Scientist: A lone proline sits among the mostly polar residues of this site on a DUF2190 family protein from Negativibacillus. What suits a nanobody there?

The target sequence is: MAVYIQKGDRIDYKNDTEAVIKSGDVVVMGTNRIAVADCQIEVGAVGALALTGVWEFPADTSAAIEFGAIAYWDDSSKTMKAAKSASEIPAGICVKKKESSGATVQVRLQDCLAAAAQPASLQE

The starting nanobody is: QVQLVESGGGLVRTGGSLRLSCAASGSSSHNLYSKWYRQAPGLQREWIATIDSHGHVGYASSVEGRFTGSRENEETVYLYLNNLEPEDTAVYYCEVIDFRERRAYWGQGTQVTVSS

Structure prediction before any mutation:
């Protein structure tokens, strides 16, 4: 049996890390998605993470990301990439083509679960 | 328009240390991301560290534990290179992304040479 709690565009998140989470920070949720902090979340405090919406992220300036393609978040380099080569996380769908030299990319956050665990199809 | 100046490269012996700096001027001080790359002769350019606008730092595994990035202010970041080895010899580049302008800027590079 299931009980409705909320719409789910945002979730409550307790900051159990050692650092303040600032508004706009990317928060990684396992290996399958990212969220974006809506506001500053102090250490030990609860704040909101956005799970939906179109957000603009820094992007890899060596490759294009096509309209409708999956954008992958590399949490180590703090950039969106066109393909998963290792531990990059599928963040969502690119909603406006990013030219190869483009510095940022607009991504609609969503689950891209079917593609996340199949690196052989990525050929990087 | 942003102007980038890298500095702090030079010749150092194995085990030595250097401090690289990347100073960006002429831009909005908001939403800047700073990244460090290096390129050794005959090799592909390698990302080594990112210092985001909030001061968060990420490192490539090849340099983690030896290199430390920090942000001094909205215009200037440092990369501390410790325990240098001959394999660290490369030209080190700074890239800055200005989110307000949606543009990336690159410096000219600073040479680091590690003698054995």
């Amino acid at each position: 049996m299931a009980v409705y709690i909320q719409k789910g565009d945002r979730i409550d998140y307790k900051n159990d890390t050692e650092a303040v989470i600032k508004s706009g920070d990317v928060v990684v949720m396992g290996t399958n998605r990212i969220a974006v902090a809506d506001c500053q979340i102090e250490v030990g405090a609860v704040g909101a993470l956005a799970l939906t919406g179109v957000w603009e992220f820094p992007a890899d300036t060596s490759a294009a990301i096509e309209f409708g393609a999956i954008a992958y978040w590399d949490d180590s380099s703090k950039t969106m990439k066109a393909a998963k080569s290792a531990s990059e996380i599928p963040a969502g769908i690119c909603v406006k083509k990013k030219e190869s030299s483009g510095a940022t990319v607009q991504v609609r956050l969503q689950d891209c679960l079917a593609a996340a665990a199949q690196p052989a199809s990525l050929q990087e | 328009q942003v102007q980038l100046v890298e500095s702090g490269g030079g010749l150092v012996r194995t085990g030595g240390s250097l401090r690289l700096s990347c100073a960006a001027s002429g831009s909005s001080s908001h939403n800047l991301y700073s990244k460090w790359y290096r390129q050794a002769p005959g090799l592909q350019r390698e990302w080594i560290a990112t210092i985001d606008s909030h001061g968060h730092v990420g490192y490539a595994s090849s340099v983690e534990g030896r290199f430390t990035g920090s942000r001094e202010n909205e215009e200037t970041v440092y990369l501390y290179l410790n325990n240098l080895e001959p394999e660290d010899t490369a030209v080190y580049y700074c890239e800055v992304i200005d989110f307000r302008e949606r543009r990336a800027y690159w410096g000219q590079g600073t040479q680091v040479t590690v003698s054995s």

Colleague: At the start, the binder's Tyr33 and Phe99 rest against that proline, target Pro58. The structures and binding effects are all computed, with no experimental test. Numbering runs sequentially along each chain, without an antibody scheme.

Scientist: Is Thr50 to Tyr with Ala104 to Leu in the binder deleterious to binding?

Colleague: Yes, severely, the predictions say. Binder Thr50 hydrogen-bonds to the backbone of target Ser77 and lies against Ser77 and Lys78, while binder Ala104 grazes target Thr61 and Ala103. The mutant has no reliable placement. Crowding is plausible, but either replacement could be responsible.

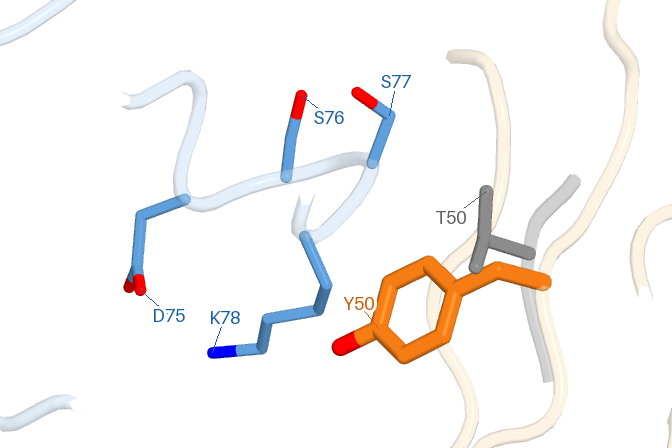
Binder Thr50 to Tyr near target Ser77 and Lys78, with the old side chain gray, the new one orange and target residues blue. Each close-up shows one of several predicted models, with close polar atoms joined by dashes; the text counts only contacts that most of the models share.

Scientist: Does His56 to Asn leave binding unchanged?

Colleague: No, predicted binding goes up. Asn keeps the hydrogen bond to target Asp25 without the ring's packing, and binder Lys35 gains one to target Thr79. A compact amide may serve that carboxylate more easily. This becomes the parent sequence, on which later replacements build.

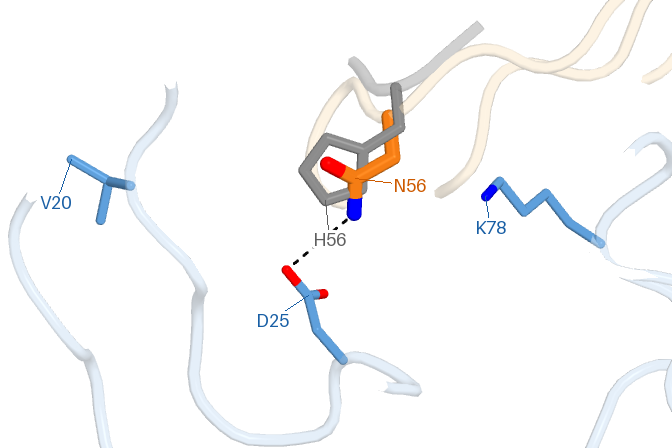
Binder His56 to Asn near target Val20, Asp25 and Lys78.

Scientist: Where does Gly58 to Glu land relative to the parent sequence?

Colleague: Far below it in predicted binding. Binder Gly58 only brushes target Ser76, and Glu yields no dependable complex. There may be little room for a side chain.

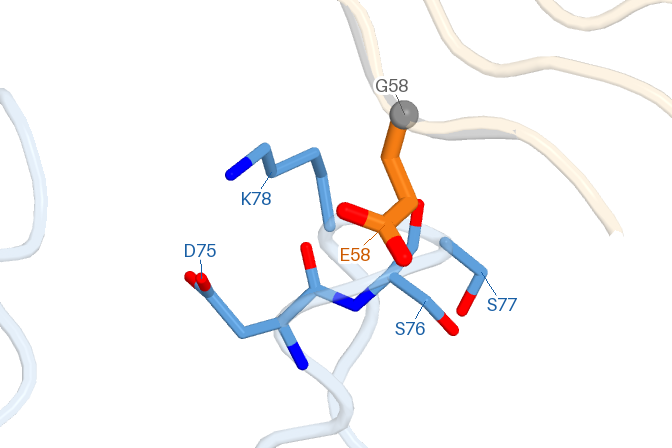
Binder Gly58 to Glu, overlaid on the earlier pose, near target Asp75 and Ser76.

Scientist: Which way does binding move for Tyr33 to Trp with Arg103 to Ile?

Colleague: Sharply downward, by prediction. Binder Tyr33 contacts target Pro58 and Lys78, and hydrogen-bonds to target Thr79 and the Ser77 and Lys78 backbone. Binder Arg103 hardly reaches target Ala103. Trp may be too bulky, but the mutant's placement is uncertain and neither replacement is isolated.

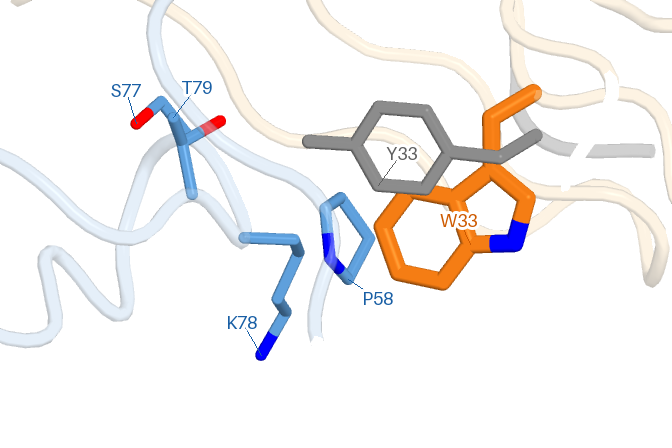
Binder Tyr33 to Trp near target Pro58, Lys78 and Thr79.

Scientist: Is Tyr33 to Phe deleterious?

Colleague: No, it is predicted to be neutral. Phe lies against target Pro58, Lys78 and Thr79, while Tyr's hydrogen bonds disappear, as does binder Lys35's bond to Thr79. Packing seems sufficient here. The parent sequence keeps Tyr.

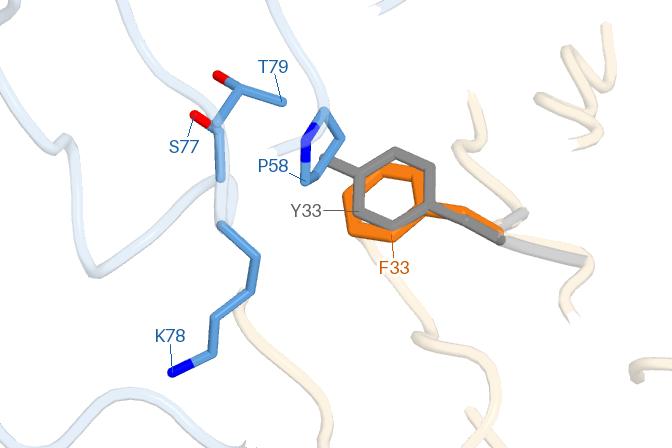
Binder Tyr33 to Phe near target Pro58, Lys78 and Thr79.

Scientist: Does Phe99 to Met leave binding unchanged?

Colleague: No, modelled binding rises, and Met is carried forward. Both side chains touch target Glu56, Phe57, Pro58 and Thr104, so flexible Met may simply fit that surface better. Binder Arg102 gains contact with target Thr104, though binder Lys35 loses its hydrogen bond to target Thr79.

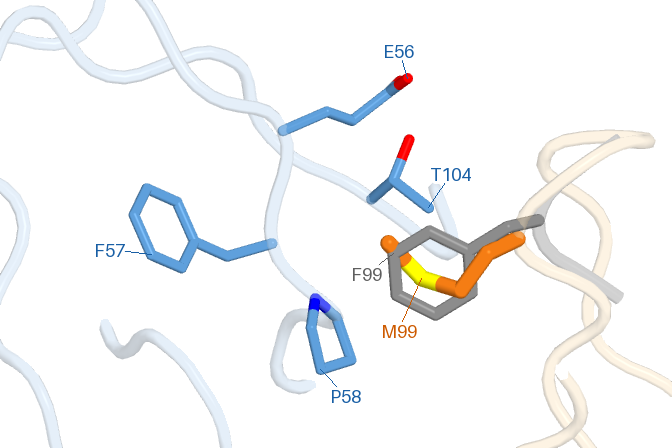
Binder Phe99 to Met near target Glu56, Phe57, Pro58 and Thr104.

Scientist: Where does Tyr33 to Ile with Ile97 to Val land?

Colleague: On par with the parent sequence in the predictions, and neither is kept. Binder Tyr33 now rests only on target Pro58, as does its replacement, and Val97 preserves the contact with target Ala103. Binder Lys35 trades packing for a hydrogen bond at target Thr79. This smaller hydrophobic pair apparently suffices.

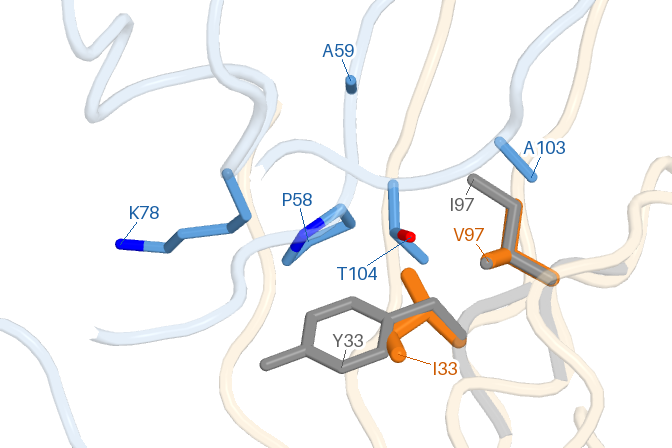
Binder Tyr33 to Ile and Ile97 to Val near target Pro58 and Ala103.

Scientist: In which direction does Arg102 to Lys shift binding?

Colleague: No shift is predicted, and Arg stays. Lys, also long and positive, retains the salt bridge to target Glu56 and the packing against Glu56 and Thr104.

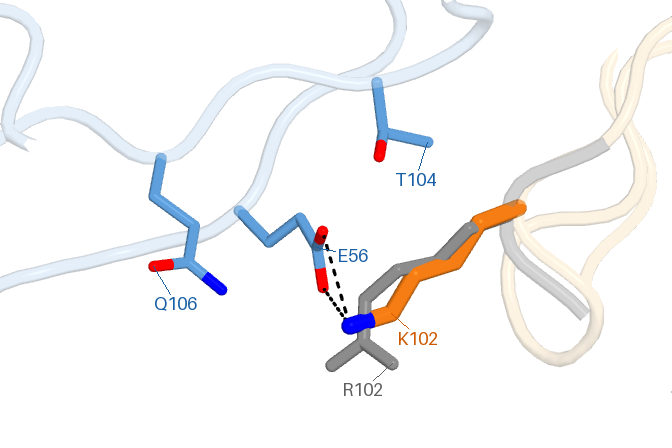
Binder Arg102 to Lys near target Glu56 and Thr104.

Scientist: Is Arg102 to Thr deleterious?

Colleague: Yes, binding is expected to weaken. Short, neutral Thr still touches target Thr104 but loses both the salt bridge and the packing with target Glu56. Together with the Lys mutant, this suggests that a positive charge with enough reach matters.

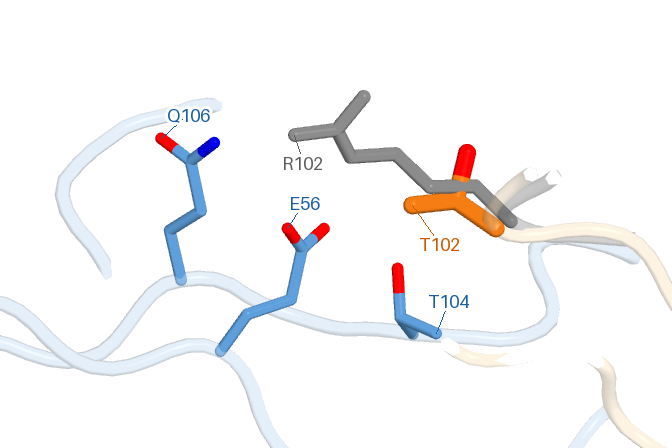
Binder Arg102 to Thr near target Glu56 and Thr104.

Scientist: With binder Met99 in place, does Tyr33 to Phe leave binding unchanged?

Colleague: Yes, essentially, as computed. Phe keeps the contact with target Pro58 and adds Lys78 and Thr79, without evident benefit. Tyr remains.

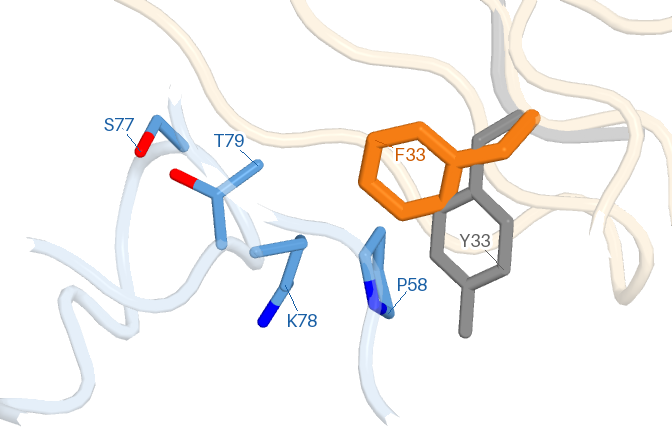
Binder Tyr33 to Phe beside target Pro58, Lys78 and Thr79.

Scientist: Where does Gly58 to Asp stand against the parent sequence?

Colleague: Far below it, by prediction. Gly's light touch on target Ser76 gives way to a complex that cannot be modelled with confidence. As with Glu, added bulk or negative charge near target Asp75 could be the cause.

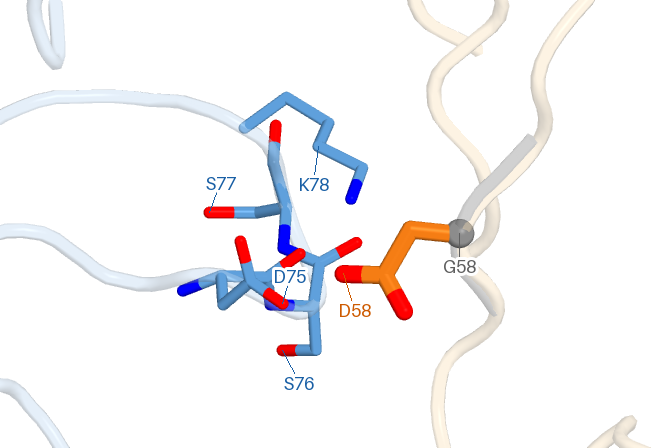
Binder Gly58 to Asp, overlaid on the earlier pose, near target Asp75 and Ser76.

Scientist: Which way does binding go for Thr50 to Met with Ala104 to Tyr?

Colleague: Steeply downward in the predictions, with no convincing arrangement. Met lacks the hydroxyl that Thr offers the backbone of target Ser77, and Tyr adds bulk where Ala skims target Thr61 and Ala103. Both positions again grow together, so their effects cannot be separated.

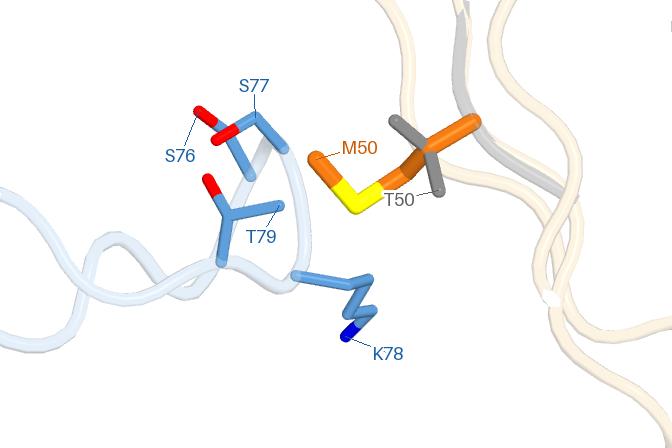
Binder Thr50 to Met, overlaid on the earlier pose, near target Ser77 and Lys78.

Scientist: Is Ile97 to Lys deleterious?

Colleague: Yes, the predicted loss is large. Ile sits against target Ala103, whereas the mutant finds no trustworthy position. That small nonpolar contact probably accommodates a long, charged side chain poorly.

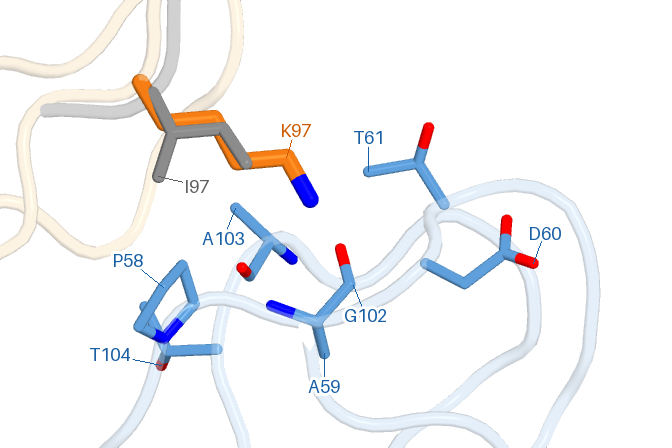
Binder Ile97 to Lys, overlaid on the earlier pose, near target Pro58 and Ala103.

Scientist: Does Tyr33 to Val with Ile97 to Phe leave binding unchanged?

Colleague: No, computed binding falls greatly. The original residues touch target Pro58 and Ala103 respectively, and the new contacts are uncertain. Phe may crowd its neighbours or Val may fall short, but the pair cannot tell us which.

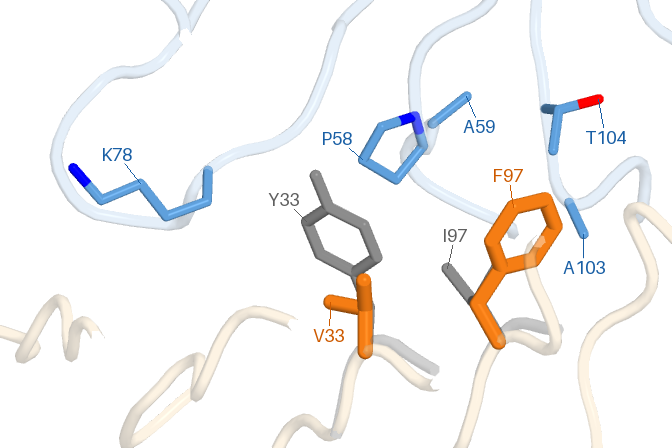
Binder Tyr33 to Val and Ile97 to Phe, overlaid on the earlier pose, near target Pro58 and Ala103.

Scientist: Where does His54 to Asn with Val57 to Pro land?

Colleague: Above the parent sequence in predicted binding, and both are kept. Like His, Asn lies against target Lys22 and hydrogen-bonds to Asp25. It adds a bond from its own backbone to Lys22 and another to the backbone of target Ser23. Pro grazes target Lys78, where Val has no steady contact, and may stiffen the loop. Binder Tyr33 regains packing on target Lys78 and bonds to the Ser77 and Lys78 backbone, while binder Lys35 loses packing on target Thr79. Neither replacement can be credited alone.

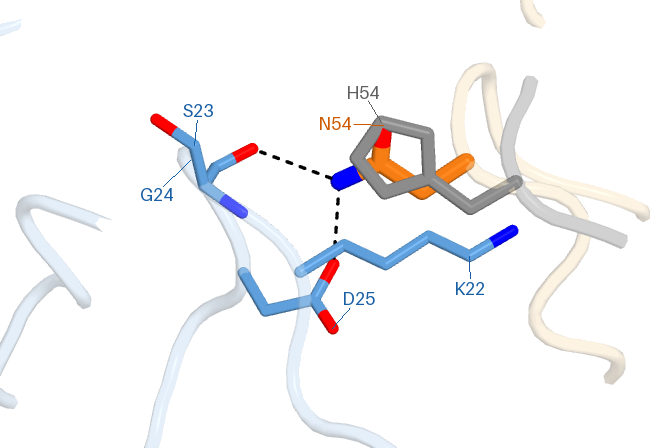
Binder His54 to Asn near target Lys22, Ser23 and Asp25.

Scientist: What direction does binding take for Tyr33 to Phe with Gly58 to Tyr?

Colleague: Downward, as modelled. Phe packs against target Pro58, Lys78 and Thr79 without Tyr's hydrogen bonds, and binder Tyr58 leans on target Lys78 instead of brushing Ser76. Binder Thr50 loses contact with that lysine, binder Asn54 loses its backbone bond to target Lys22, and binder Lys35 swaps its bond to target Thr79 for packing. Phe alone is neutral in earlier parent sequences, so I suspect Tyr58, though it is not isolated.

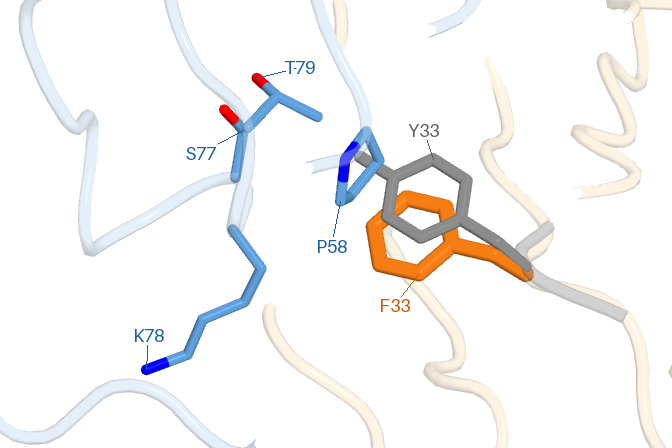
Binder Tyr33 to Phe near target Pro58, Ser77, Lys78 and Thr79.

Scientist: Which design is best overall?

Colleague: The one carrying His54 to Asn, His56 to Asn, Val57 to Pro and Phe99 to Met. It is predicted to bind far better than the start, with a confidently modelled interface.

Its sequence is: QVQLVESGGGLVRTGGSLRLSCAASGSSSHNLYSKWYRQAPGLQREWIATIDSNGNPGYASSVEGRFTGSRENEETVYLYLNNLEPEDTAVYYCEVIDMRERRAYWGQGTQVTVSS

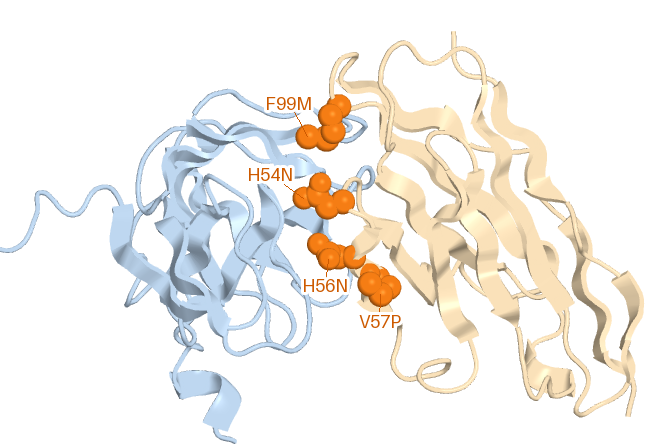
The final complex, with the target pale blue, the binder pale orange and side chains that differ from the start as orange spheres.

Scientist: So what does this target want from a binder?

Colleague: The predictions favor hydrophobic packing around target Pro58, from binder Met99, Tyr or Phe at 33, and Ile97, with Ile33 and Val97 tolerated as a pair. They favor compact amides at binder 54 and 56 facing target Asp25, accompanied by binder Pro57, and Arg or Lys at binder 102 to reach target Glu56. Along target Ser76 to Lys78, they favor keeping binder Thr50 and Gly58.

On the binder, they argue against acidic and probably bulky residues at 58, Lys at 97, and a short neutral residue at 102. Enlarging 50 and 104 together, Trp33 with Ile103, and Val33 with Phe97 are also disfavored, though the evidence covers only those pairs.